# Reading an Antibody Interface on DsrE, One Edit at a Time

The target is the bacterial sulfur reduction protein DsrE; proteins of this family are linked to sulfur metabolism. The chain used here may be a single domain of it.

Target sequence: MDKTLAFIITKDKHINYIVGLVSAAAKKNYDIKIFIMDRGVFLTENDKFISIIKKNNIGNVSVCEYSCNVNGVSSRTKEFNYASQFENAKMINKLKKHDRIVLF

The site mixes two characters. One part is greasy: target Val70, Phe86, Ala89 and Ile92 on helices, with Ile8, Ile101 and Leu103 on strands. The other part is polar and charged: target Lys96, Lys97 and Asp99 in one loop, just after the greasy Leu95, with Lys11 and Asp38 in other loops. Target Tyr66 and Gln85 lie at the helical side.

The binder is an antibody Fv, a heavy chain (H:) paired with a light chain (L:). Residues are numbered sequentially along each chain, not by an antibody scheme.

Starting binder, heavy chain then light chain: VH: EVQLVQSGAEVKEPGSSVKVSCKASGGTRGASFMSWVRQAPGQGLEWMGVILTRYRAANYAQKFQGRVTITADESTTTVYMELSSLRSDDTALYYCARNSLQEVSPKYGTFIIDPWGQGTLVTVSS VL: AIRMTQSPSSLSASVGDRVTITCRASQSISKYLNWYQQKPGKAPKVLIYGASSLQSGVPSRFSGSGSGTDFTLTISRLQPEDFATYYCQQNTLTSLSFGGGTKVEIK

The predicted pose of the binder on its target:
């Protein structure tokens, strides 16, 4: 499993496309990393999104705690890692040269 | 020590496009966020967009959405900003700059904009 | 996008004065606020990051404070080299915004 596909989600638009793309990537056995920030944090309250994370056992979902606070997203889902803006930036900076990133 | 060197000044007609280059030298390996910021004469700083250079993933300020394109060529360590449909109020000094991660503690830090290129003056004739 | 409102837009001061510049964010940005100095013909230079952390090489007469929506840059004893324009700046990983700037001029 040497194929990483990273999703950087910054907007609350196109949620169905994001869910579909993540689902398709999971079926193709990508190592999936998801970083959620800015208005994208509303996905953490979306039942479709939460469901696909659980069903596909996606363990690398990191959510910007600062963005949650700014946007009034107070709910927490145990499957997600709620981390500082800095911690999220460090994880993104550690992605390898051959890794693929999709930015929403 | 990273240095950003930009292409030279340009004079353009209204309605045309300009493409400014920004070459990084002495840089470190790994993912980088590179921003474009402009400054009209006597005015403040205006962020235009950012690119994650290794993956060519860009995000743009709403004001410039549809007119600006930021691209990267990793083989030459060069970032480009293209602005189309130029107007006289696009006359400005255009900077490239790196979004650098600045650590405050092991778990806390922020981005700063450092270093900056020397700037490229784009003049749109009236 | 988060709007940054800076005040005053300009001020006149004498060498040795205490100068205070304020920046207000349209919504809470916690401590994710930086301060920059720009001299004529030069690119901006970072002074303060994370609201209050002093960048390496910046004199200790510069200080920053604030959290949430209201932030302050203070120069405790203005020096001749401090006449410049100062900008506050907020960012996330993928976007940022600047305040309108404060020009500090010699009286």
């Amino acid at each position: 499993m040497d194929k990483t596909l990273a999703f950087i989600i910054t907007k609350d638009k196109h949620i169905n496309y994001i869910v579909g793309l993540v689902s398709a990537a999971a079926k193709k056995n990508y190592d999936i990393k998801i970083f959620i920030m800015d208005r994208g944090v509303f996905l953490t309250e979306n039942d479709k999104f939460i469901s696909i994370i659980k069903k596909n056992n996606i363990g690398n979902v990191s959510v910007c705690e600062y963005s949650c606070n700014v946007n009034g997203v107070s709910s927490r889902t145990k499957e997600f890692n709620y981390a500082s803006q800095f911690e999220n930036a460090k994880m993104i900076n550690k992605l390898k040269k051959h890794d693929r990133i999709v930015l929403f | 020590e990273v240095q950003l060197v930009q292409s030279g000044a340009e004079v353009k007609e209204p309605g045309s496009s300009v493409k400014v280059s920004c070459k990084a030298s002495g840089g470190t390996r790994g993912a980088s966020f590179m921003s474009w910021v402009r400054q009209a004469p006597g005015q403040g700083l205006e962020w235009m967009g950012v690119i994650l250079t290794r993956y060519r993933a860009a995000n743009y300020a709403q004001k410039f959405q549809g007119r600006v394109t930021i691209t990267a060529d990793e083989s030459t360590t060069t970032v480009y900003m293209e602005l189309s449909s130029l107007r006289s109020d696009d006359t400005a000094l255009y900077y490239c700059a790196r979004n650098s991660l600045q650590e405050v503690s092991p778990k806390y830090g922020t981005f700063i904009i450092d270093p900056w290129g020397q700037g490229t003056l784009v003049t749109v004739s009236s | 996008a988060i709007r940054m409102t800076q005040s005053p837009s300009s001020l006149s001061a004498s060498v040795g004065d205490r100068v205070t510049i304020t920046c207000r964010a349209s919504q809470s940005i916690s401590k994710y606020l930086n301060w920059y100095q720009q001299k004529p013909g030069k690119a901006p230079k970072v002074l303060i990051y994370g609201a209050s952390s002093l960048q390496s090489g910046v004199p200790s007469r510069f200080s920053g404070s604030g959290s949430g929506t209201d932030f302050t840059l203070t120069i405790s004893r203005l020096q001749p080299e401090d006449f410049a324009t100062y900008y506050c700046q907020q960012n996330t990983l993928t976007s940022l915004s600047f305040g309108g700037g404060t020009k500090v001029e010699i009286k």

In this starting model, H:Phe33 sits against target Ile92, and H:Tyr55 reaches the lysine loop. The third heavy-chain loop covers target Phe86 and Ala89, while the light chain meets target Tyr66, Val70 and Asp38.

Every structure and every outcome below is computed, not measured. Each step tests edits on the best design so far, called the parent, and an edit is carried forward only if the predicted binding improves.

## Step 1: H:Gly109→Trp

What happens to binding of the target when the binder carries H:Gly109→Trp, in the third heavy-chain loop?

Result: Binding probably deteriorates, and the parent stays as it was.

In the parent, H:Gly109 only grazes target Phe86. The tryptophan has far more surface to offer that ring, yet the model cannot place it reliably against the target. A likely reason is size: glycine has no side chain, and the loop may have no room for so large a replacement.

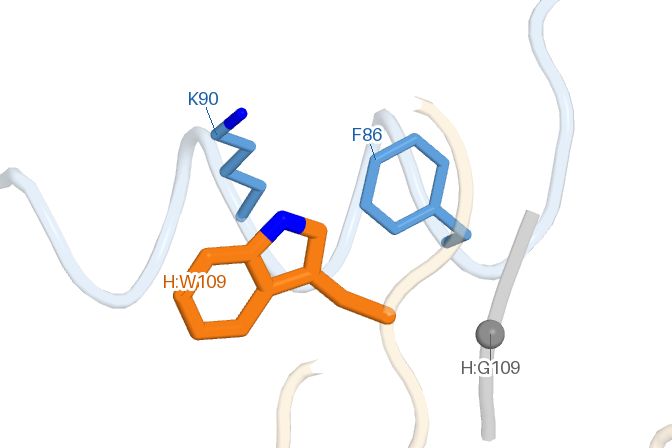
Close-up of H:Gly109→Trp near target Phe86 and Lys90, with the old side chain in gray, the new one in orange and the target's residues in blue. Here and below, any dashes link polar atoms that lie close in one sampled model; only those that persist from model to model count as bonds in the text.

## Step 2: H:Ala31→Asn, H:Phe111→Ile and L:Gln27→Tyr

True or false: compared with the parent, the combination of H:Ala31→Asn, H:Phe111→Ile and L:Gln27→Tyr changes binding to the target very little?

Result: False; binding is predicted to improve, and all three edits enter the new parent.

H:Ala31, in the first heavy-chain loop, merely brushes target Ile92 and Asn93. Asparagine is polar, and its side chain gains a hydrogen bond to the backbone of target Ile92. In the third heavy-chain loop, position 111 shifts its contact from target Ala89 to target Gln85. L:Tyr27 stays against target Val70, as L:Gln27 did. One contact disappears, between L:Leu93 and target Met37. Because the edits arrive together, none can be given the credit.

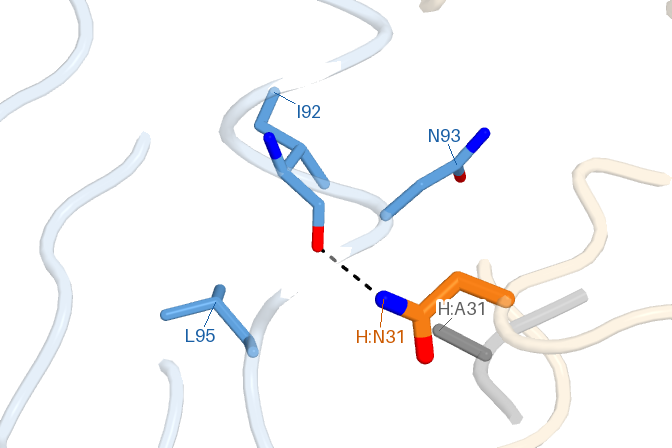
Close-up of H:Ala31→Asn near target Ile92, Asn93 and Leu95.

## Step 3: L:Tyr27→Met

Can you tell me, please, whether binding to the target gets worse or better with the L:Tyr27→Met variant, which changes the first light-chain loop?

Result: Most likely neither, so L:Tyr27 remains in the parent.

Both side chains rest against target Val70. Methionine gives up the aromatic ring and the hydroxyl but keeps a sizeable nonpolar surface. The inference is that a small aliphatic neighbor such as valine does not specifically need an aromatic partner here.

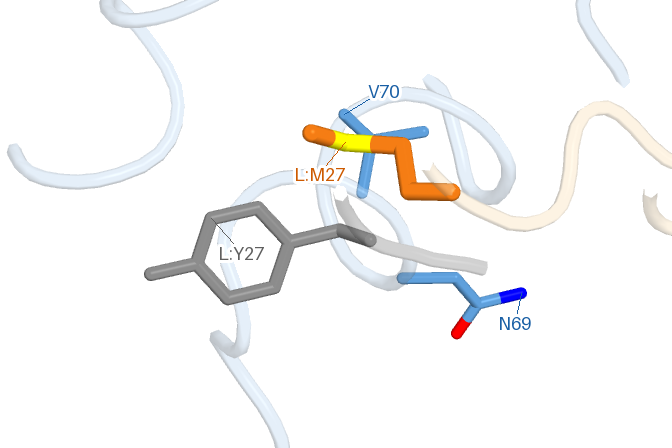
Close-up of L:Tyr27→Met near target Asn69 and Val70.

## Step 4: H:Tyr55→Trp, H:Tyr108→Phe and L:Ser95→Gly

Summarise the binding consequence for the target of combining H:Tyr55→Trp, H:Tyr108→Phe and L:Ser95→Gly.

Result: Unaltered binding is the prediction, and the parent is kept.

H:Tyr55, in the second heavy-chain loop, hydrogen-bonds through its side chain to the backbone of target Leu95 and Lys96, and lies against target Asp99 and Ile101. Tryptophan exchanges those bonds for one to the backbone of target Asp99, while resting on target Leu95 and Ile101. H:Phe108 grazes target Phe86 just as H:Tyr108 did. L:Gly95 loses a light touch on target Asp38, and the bond from H:Asn31 to target Ile92 also goes. Tryptophan, like tyrosine, is a large aromatic that can hydrogen-bond, which may be why the exchange is tolerated, though the other two edits could be masking an effect.

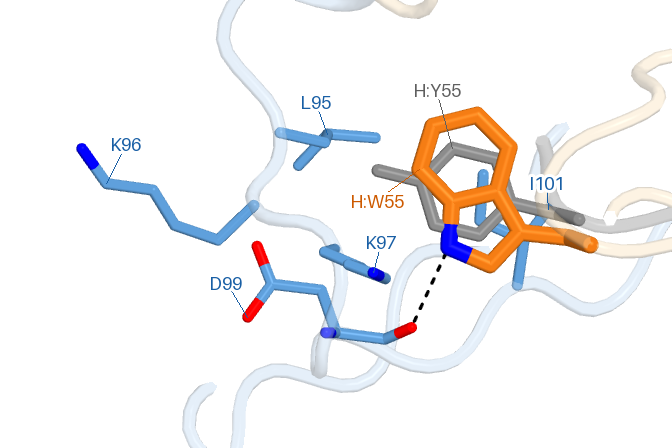
Close-up of H:Tyr55→Trp near target Leu95, Lys96, Lys97, Asp99 and Ile101.

## Step 5: H:Leu52→Ile, H:Glu103→Pro and L:Asn91→Lys

What happens to binding of the target when the binder carries H:Leu52→Ile, H:Glu103→Pro and L:Asn91→Lys together?

Result: Binding probably stays level, and none of the three is carried forward.

H:Leu52 lightly touches target Ile8, Ile92 and Ile101; isoleucine, equally greasy, touches target Ile8 and Leu103 instead. Position 103 rests on target Phe86 with either residue. At L:91, the hydrogen bond to target Gln85 comes from the binder's backbone, so it can survive a change of side chain, and in the model it does. The main contacts are therefore largely preserved, in line with the level prediction.

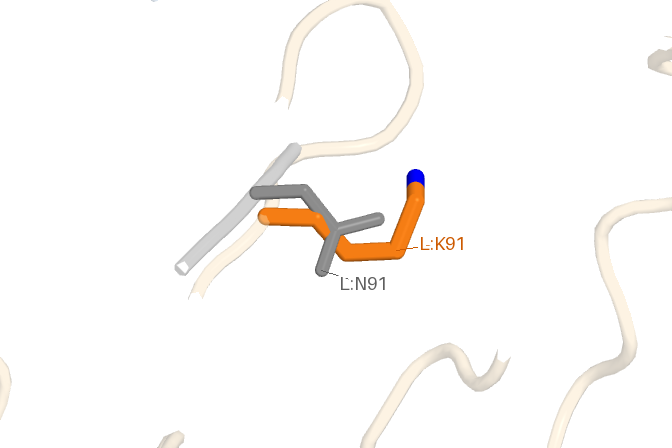
Close-up of L:Asn91→Lys, with no target residue close enough to be drawn.

## Step 6: H:Glu103→Val

True or false: compared with the parent, H:Glu103→Val on its own changes binding to the target very little?

Result: True, according to the prediction, and H:Glu103 stays in the parent.

Glutamate and valine both rest against target Phe86. Valine removes a negative charge and adds a nonpolar surface, but neither difference shows in the outcome. Phe86 has no charge for glutamate to pair with, so the charge probably contributes little at this contact. The proline of step 5 fits the same reading, although it was tested in company.

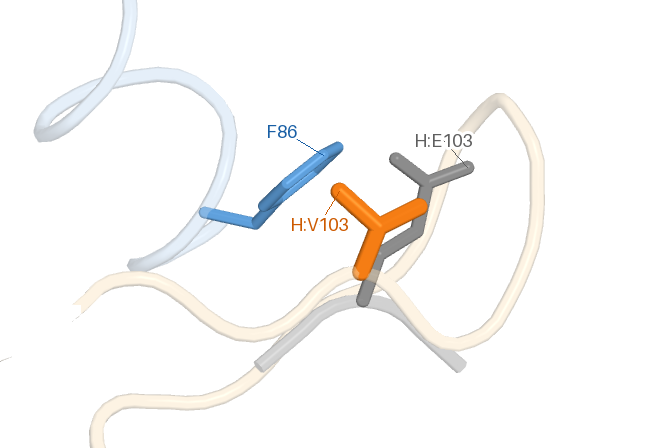
Close-up of H:Glu103→Val near target Phe86.

## Step 7: H:Phe33→Ala, H:Leu52→Val and H:Tyr55→Arg

Can you tell me, please, whether binding to the target gets worse or better when H:Phe33→Ala, H:Leu52→Val and H:Tyr55→Arg are made together?

Result: Worse, most likely, and by a large margin; the parent is unchanged.

The parent has H:Phe33 against target Ile92, H:Leu52 touching the nearby isoleucines, and H:Tyr55 bonded to the lysine loop. In the variant, the model places none of the three new residues reliably on the target. Arginine brings a positive charge towards target Lys96 and Lys97, so repulsion is a plausible contributor. Still, the trial cannot separate that from the loss of the phenylalanine ring or the trimmed leucine.

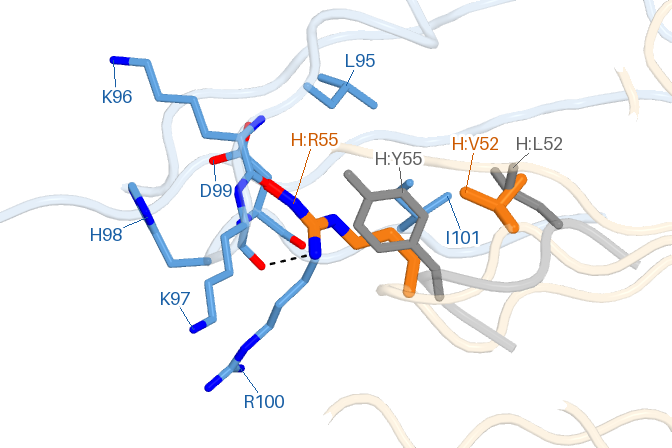
Close-up of H:Tyr55→Arg and H:Leu52→Val near target Leu95 to Ile101.

## Step 8: L:Ser95→Thr

Summarise the binding consequence of the L:Ser95→Thr variant for the target.

Result: Unaltered binding, as predicted, so L:Ser95 is retained.

L:Ser95, in the third light-chain loop, has only a marginal touch on target Asp38. Threonine keeps the hydroxyl, adds a methyl group, and gains both a hydrogen bond and closer packing with that aspartate. On paper this looks like progress, yet the prediction does not move. The contacts alone do not explain why; one more bond at the edge of a site need not be worth much.

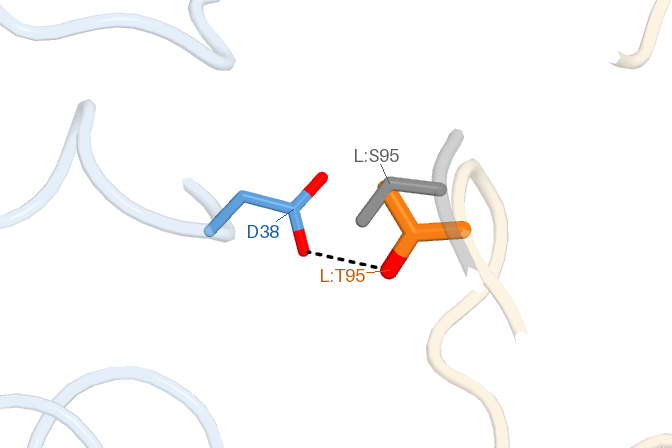
Close-up of L:Ser95→Thr near target Asp38.

## Step 9: H:Phe33→Ile

What happens to binding of the target when the binder carries H:Phe33→Ile as its only new edit?

Result: Binding probably deteriorates, and the parent keeps H:Phe33.

Here the first heavy-chain loop is tested alone. H:Phe33 sits against target Ile92, whereas isoleucine has no dependable placement there. Isoleucine is still greasy, so hydrophobicity by itself seems insufficient. The inference is that the broad, flat ring of phenylalanine matters, which also agrees with the poor showing of the alanine-containing variant in step 7.

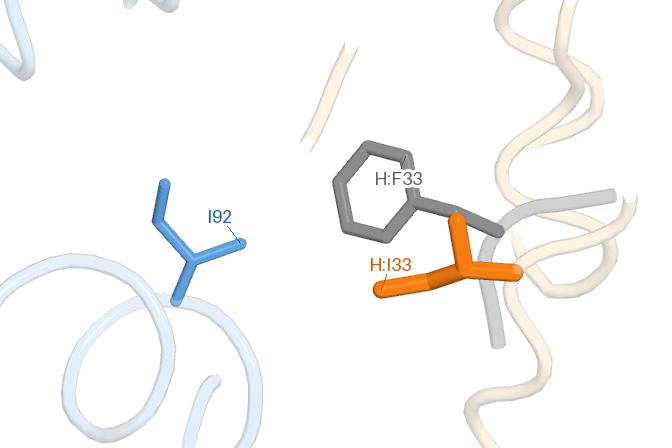
Close-up of H:Phe33→Ile near target Ile92.

## Step 10: L:Leu96→Ala

True or false: compared with the parent, L:Leu96→Ala changes binding to the target very little?

Result: False; binding is predicted to improve, and L:Ala96 joins the parent.

Neither leucine nor alanine at this position, in the third light-chain loop, has a lasting contact with the target. The differences appear on the other chain: the backbone of H:Lys107 gains a hydrogen bond to target Ser84, and the residue now lies against target Glu87. Alanine is much smaller than leucine, so the edit may act indirectly by easing the packing within the binder. That remains an inference.

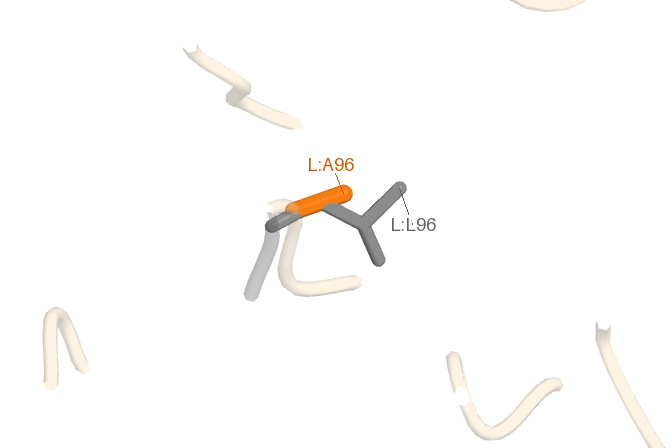
Close-up of L:Leu96→Ala, with no target residue close enough to be drawn.

## Step 11: H:Thr110→Ile

Can you tell me, please, whether binding to the target gets worse or better with the H:Thr110→Ile variant?

Result: Better, most likely, and H:Ile110 is carried forward in a new parent.

Position 110, in the third heavy-chain loop, has no lasting target contact before or after. Several contacts elsewhere actually vanish: the side-chain bonds from H:Asn31 to target Ile92 and from H:Arg54 to target Leu95, and the packing of H:Lys107 on target Glu87. The contacts therefore do not explain the gain. Isoleucine is more hydrophobic than threonine, so a steadier loop is possible, but nothing here shows it.

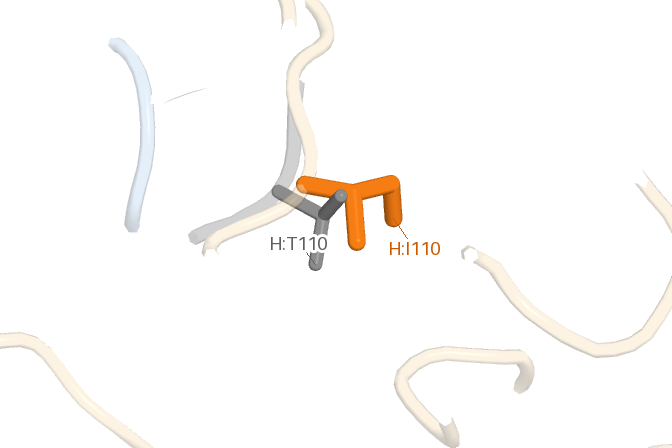
Close-up of H:Thr110→Ile, with no target residue close enough to be drawn.

## Step 12: L:Tyr32→Ser

Summarise the binding consequence of the L:Tyr32→Ser variant for the target.

Result: Reduced binding is predicted, so the parent keeps L:Tyr32.

L:Tyr32, in the first light-chain loop, rests against target Tyr66. Serine still makes contact with the same residue, but it is small and has no ring. The likely cost is the lost aromatic surface facing another aromatic side chain: the contact persists in name while offering much less.

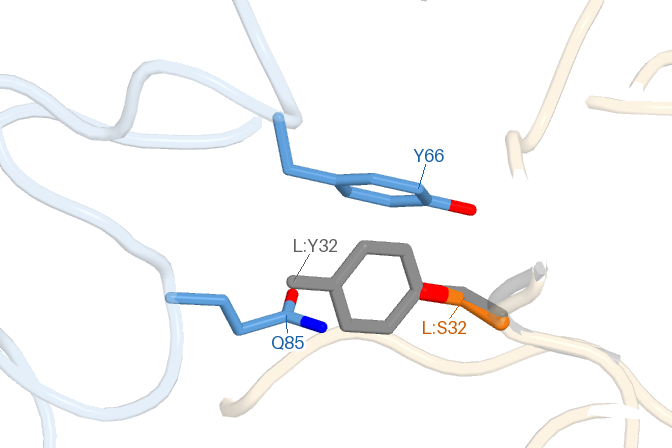
Close-up of L:Tyr32→Ser near target Tyr66 and Gln85.

## Step 13: H:Pro106→Ser, H:Tyr108→Phe and H:Ile113→Leu

What happens to binding of the target when the binder carries H:Pro106→Ser, H:Tyr108→Phe and H:Ile113→Leu, all in the third heavy-chain loop?

Result: Binding probably deteriorates, and the parent is left alone.

The backbone of H:Pro106 hydrogen-bonds to target Lys90. With serine that bond is gone, leaving glancing touches on target Phe86 and Lys90. H:Phe108 grazes target Phe86 as tyrosine did, and position 113 has no lasting contact either way. H:Asn31 gains bonds to the backbone of target Ile92 and Leu95, but H:Tyr55 loses its packing on target Asp99. Serine is more flexible than proline, which may have cost the loop its hold, though the three edits cannot be separated.

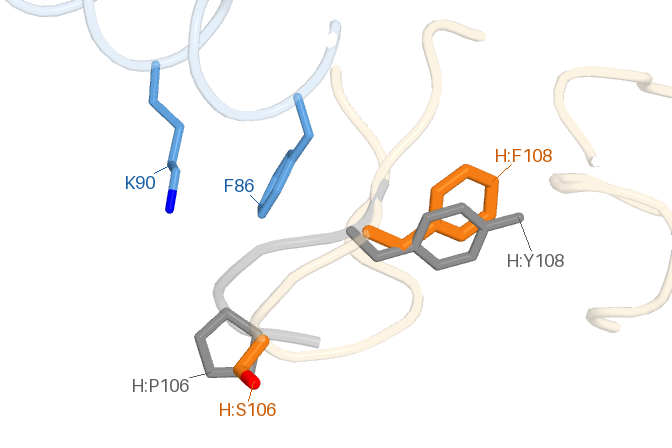
Close-up of H:Pro106→Ser and H:Tyr108→Phe near target Phe86 and Lys90.

## Step 14: L:Tyr27→Gln

True or false: compared with the parent, L:Tyr27→Gln changes binding to the target very little?

Result: True, by prediction, and L:Tyr27 stays.

This restores the starting residue in a binder that has since changed elsewhere. Glutamine is polar and only skims target Val70, where tyrosine packs properly. Since methionine also left the prediction level in step 3, this contact probably carries little weight. It also hints that L:Tyr27 was not the main source of the gain in step 2, though the surroundings now differ.

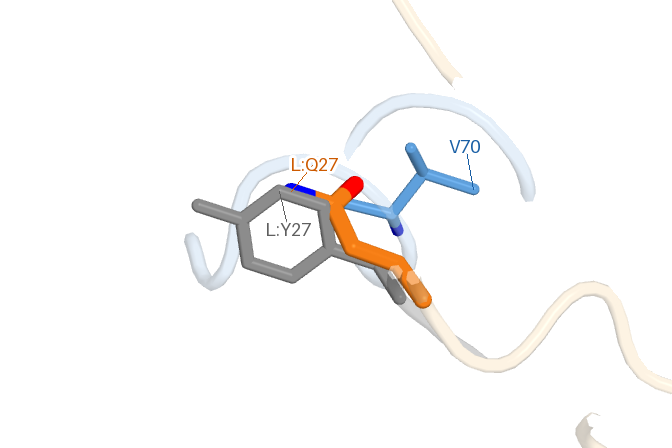
Close-up of L:Tyr27→Gln near target Val70.

## Step 15: L:Ile29→Lys

Can you tell me, please, whether binding to the target gets worse or better with the L:Ile29→Lys variant?

Result: Most likely neither, and L:Ile29 is kept.

L:Ile29 lies against target Tyr66 in the parent. Lysine, long and charged, has no lasting contact with the target. Meanwhile L:Ile2, near the start of the light chain, moves into contact with target Tyr66. One greasy residue may thus be standing in for another, which would fit the level prediction.

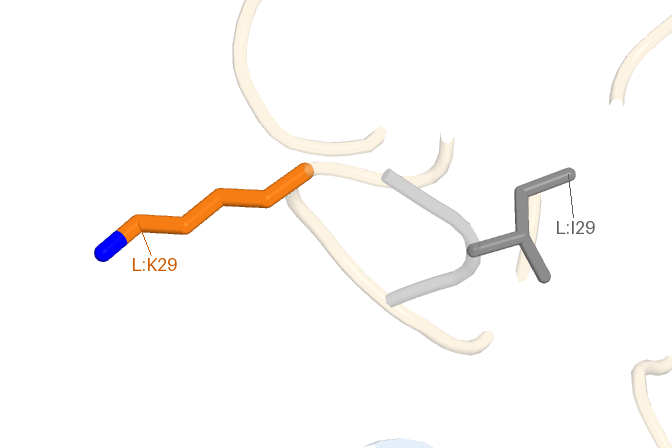
Close-up of L:Ile29→Lys, with the old binder laid onto the new pose and no target residue close enough to be drawn.

## Step 16: H:Gly109→Phe

Summarise the binding consequence of the H:Gly109→Phe variant for the target.

Result: Strongly reduced binding is predicted, and H:Gly109 stays.

Unlike the tryptophan of step 1, phenylalanine does settle against target Phe86. Yet H:Glu103 loses its own contact with that residue, and H:Tyr55 loses its packing on target Asp99. Both bulky replacements are predicted to hurt, so the inference is that this position needs to stay small, even when a larger side chain finds a partner.

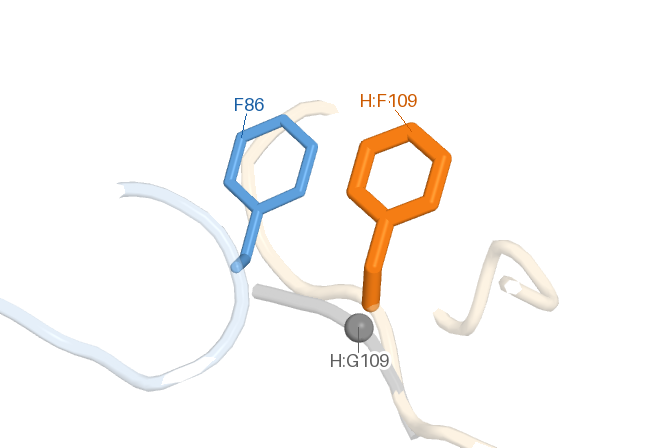
Close-up of H:Gly109→Phe near target Phe86.

## The design that remains

The overall best is the parent formed in step 11. It carries H:Ala31→Asn, H:Phe111→Ile, L:Gln27→Tyr, L:Leu96→Ala and H:Thr110→Ile, and is predicted to bind far better than the starting binder. Confidence in its modelled interface is moderate.

Final binder, heavy chain then light chain: VH: EVQLVQSGAEVKEPGSSVKVSCKASGGTRGNSFMSWVRQAPGQGLEWMGVILTRYRAANYAQKFQGRVTITADESTTTVYMELSSLRSDDTALYYCARNSLQEVSPKYGIIIIDPWGQGTLVTVSS VL: AIRMTQSPSSLSASVGDRVTITCRASYSISKYLNWYQQKPGKAPKVLIYGASSLQSGVPSRFSGSGSGTDFTLTISRLQPEDFATYYCQQNTLTSASFGGGTKVEIK

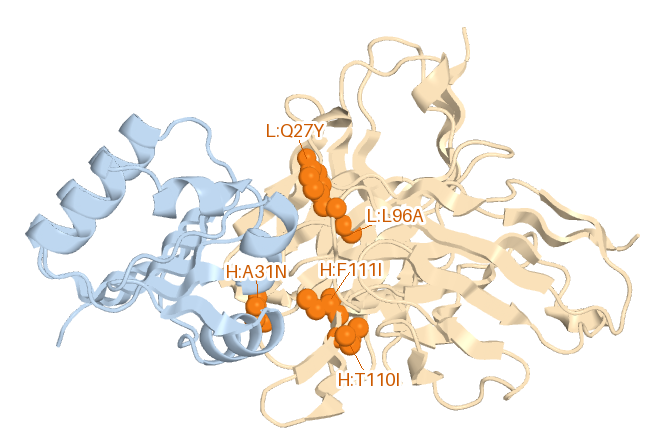
The whole final complex, with the target in pale blue, the binder in pale orange and the side chains that differ from the start as orange spheres.

## What this target wants from a binder

The predictions favor an aromatic residue at H:33, facing target Ile92: isoleucine alone fell short, and alanine was part of a poor trio. They also favor tyrosine at L:32 against target Tyr66. At H:55, by the lysine loop, a large aromatic that can hydrogen-bond looks suitable. Arginine there is best avoided, with the caution that it was tested only alongside other edits.

In the third heavy-chain loop, H:109 should stay glycine, since both large aromatics hurt. Proline at H:106 looks worth keeping for its backbone bond to target Lys90, though that too rests on a combined trial. H:103 is forgiving, as are L:27, L:29 and L:95 for the residues tried.

Two gains came from positions without lasting target contact: a small alanine at L:96 and a greasy isoleucine at H:110. The predictions therefore favor looking beyond the contact surface, and not treating a longer list of contacts as proof of a better binder.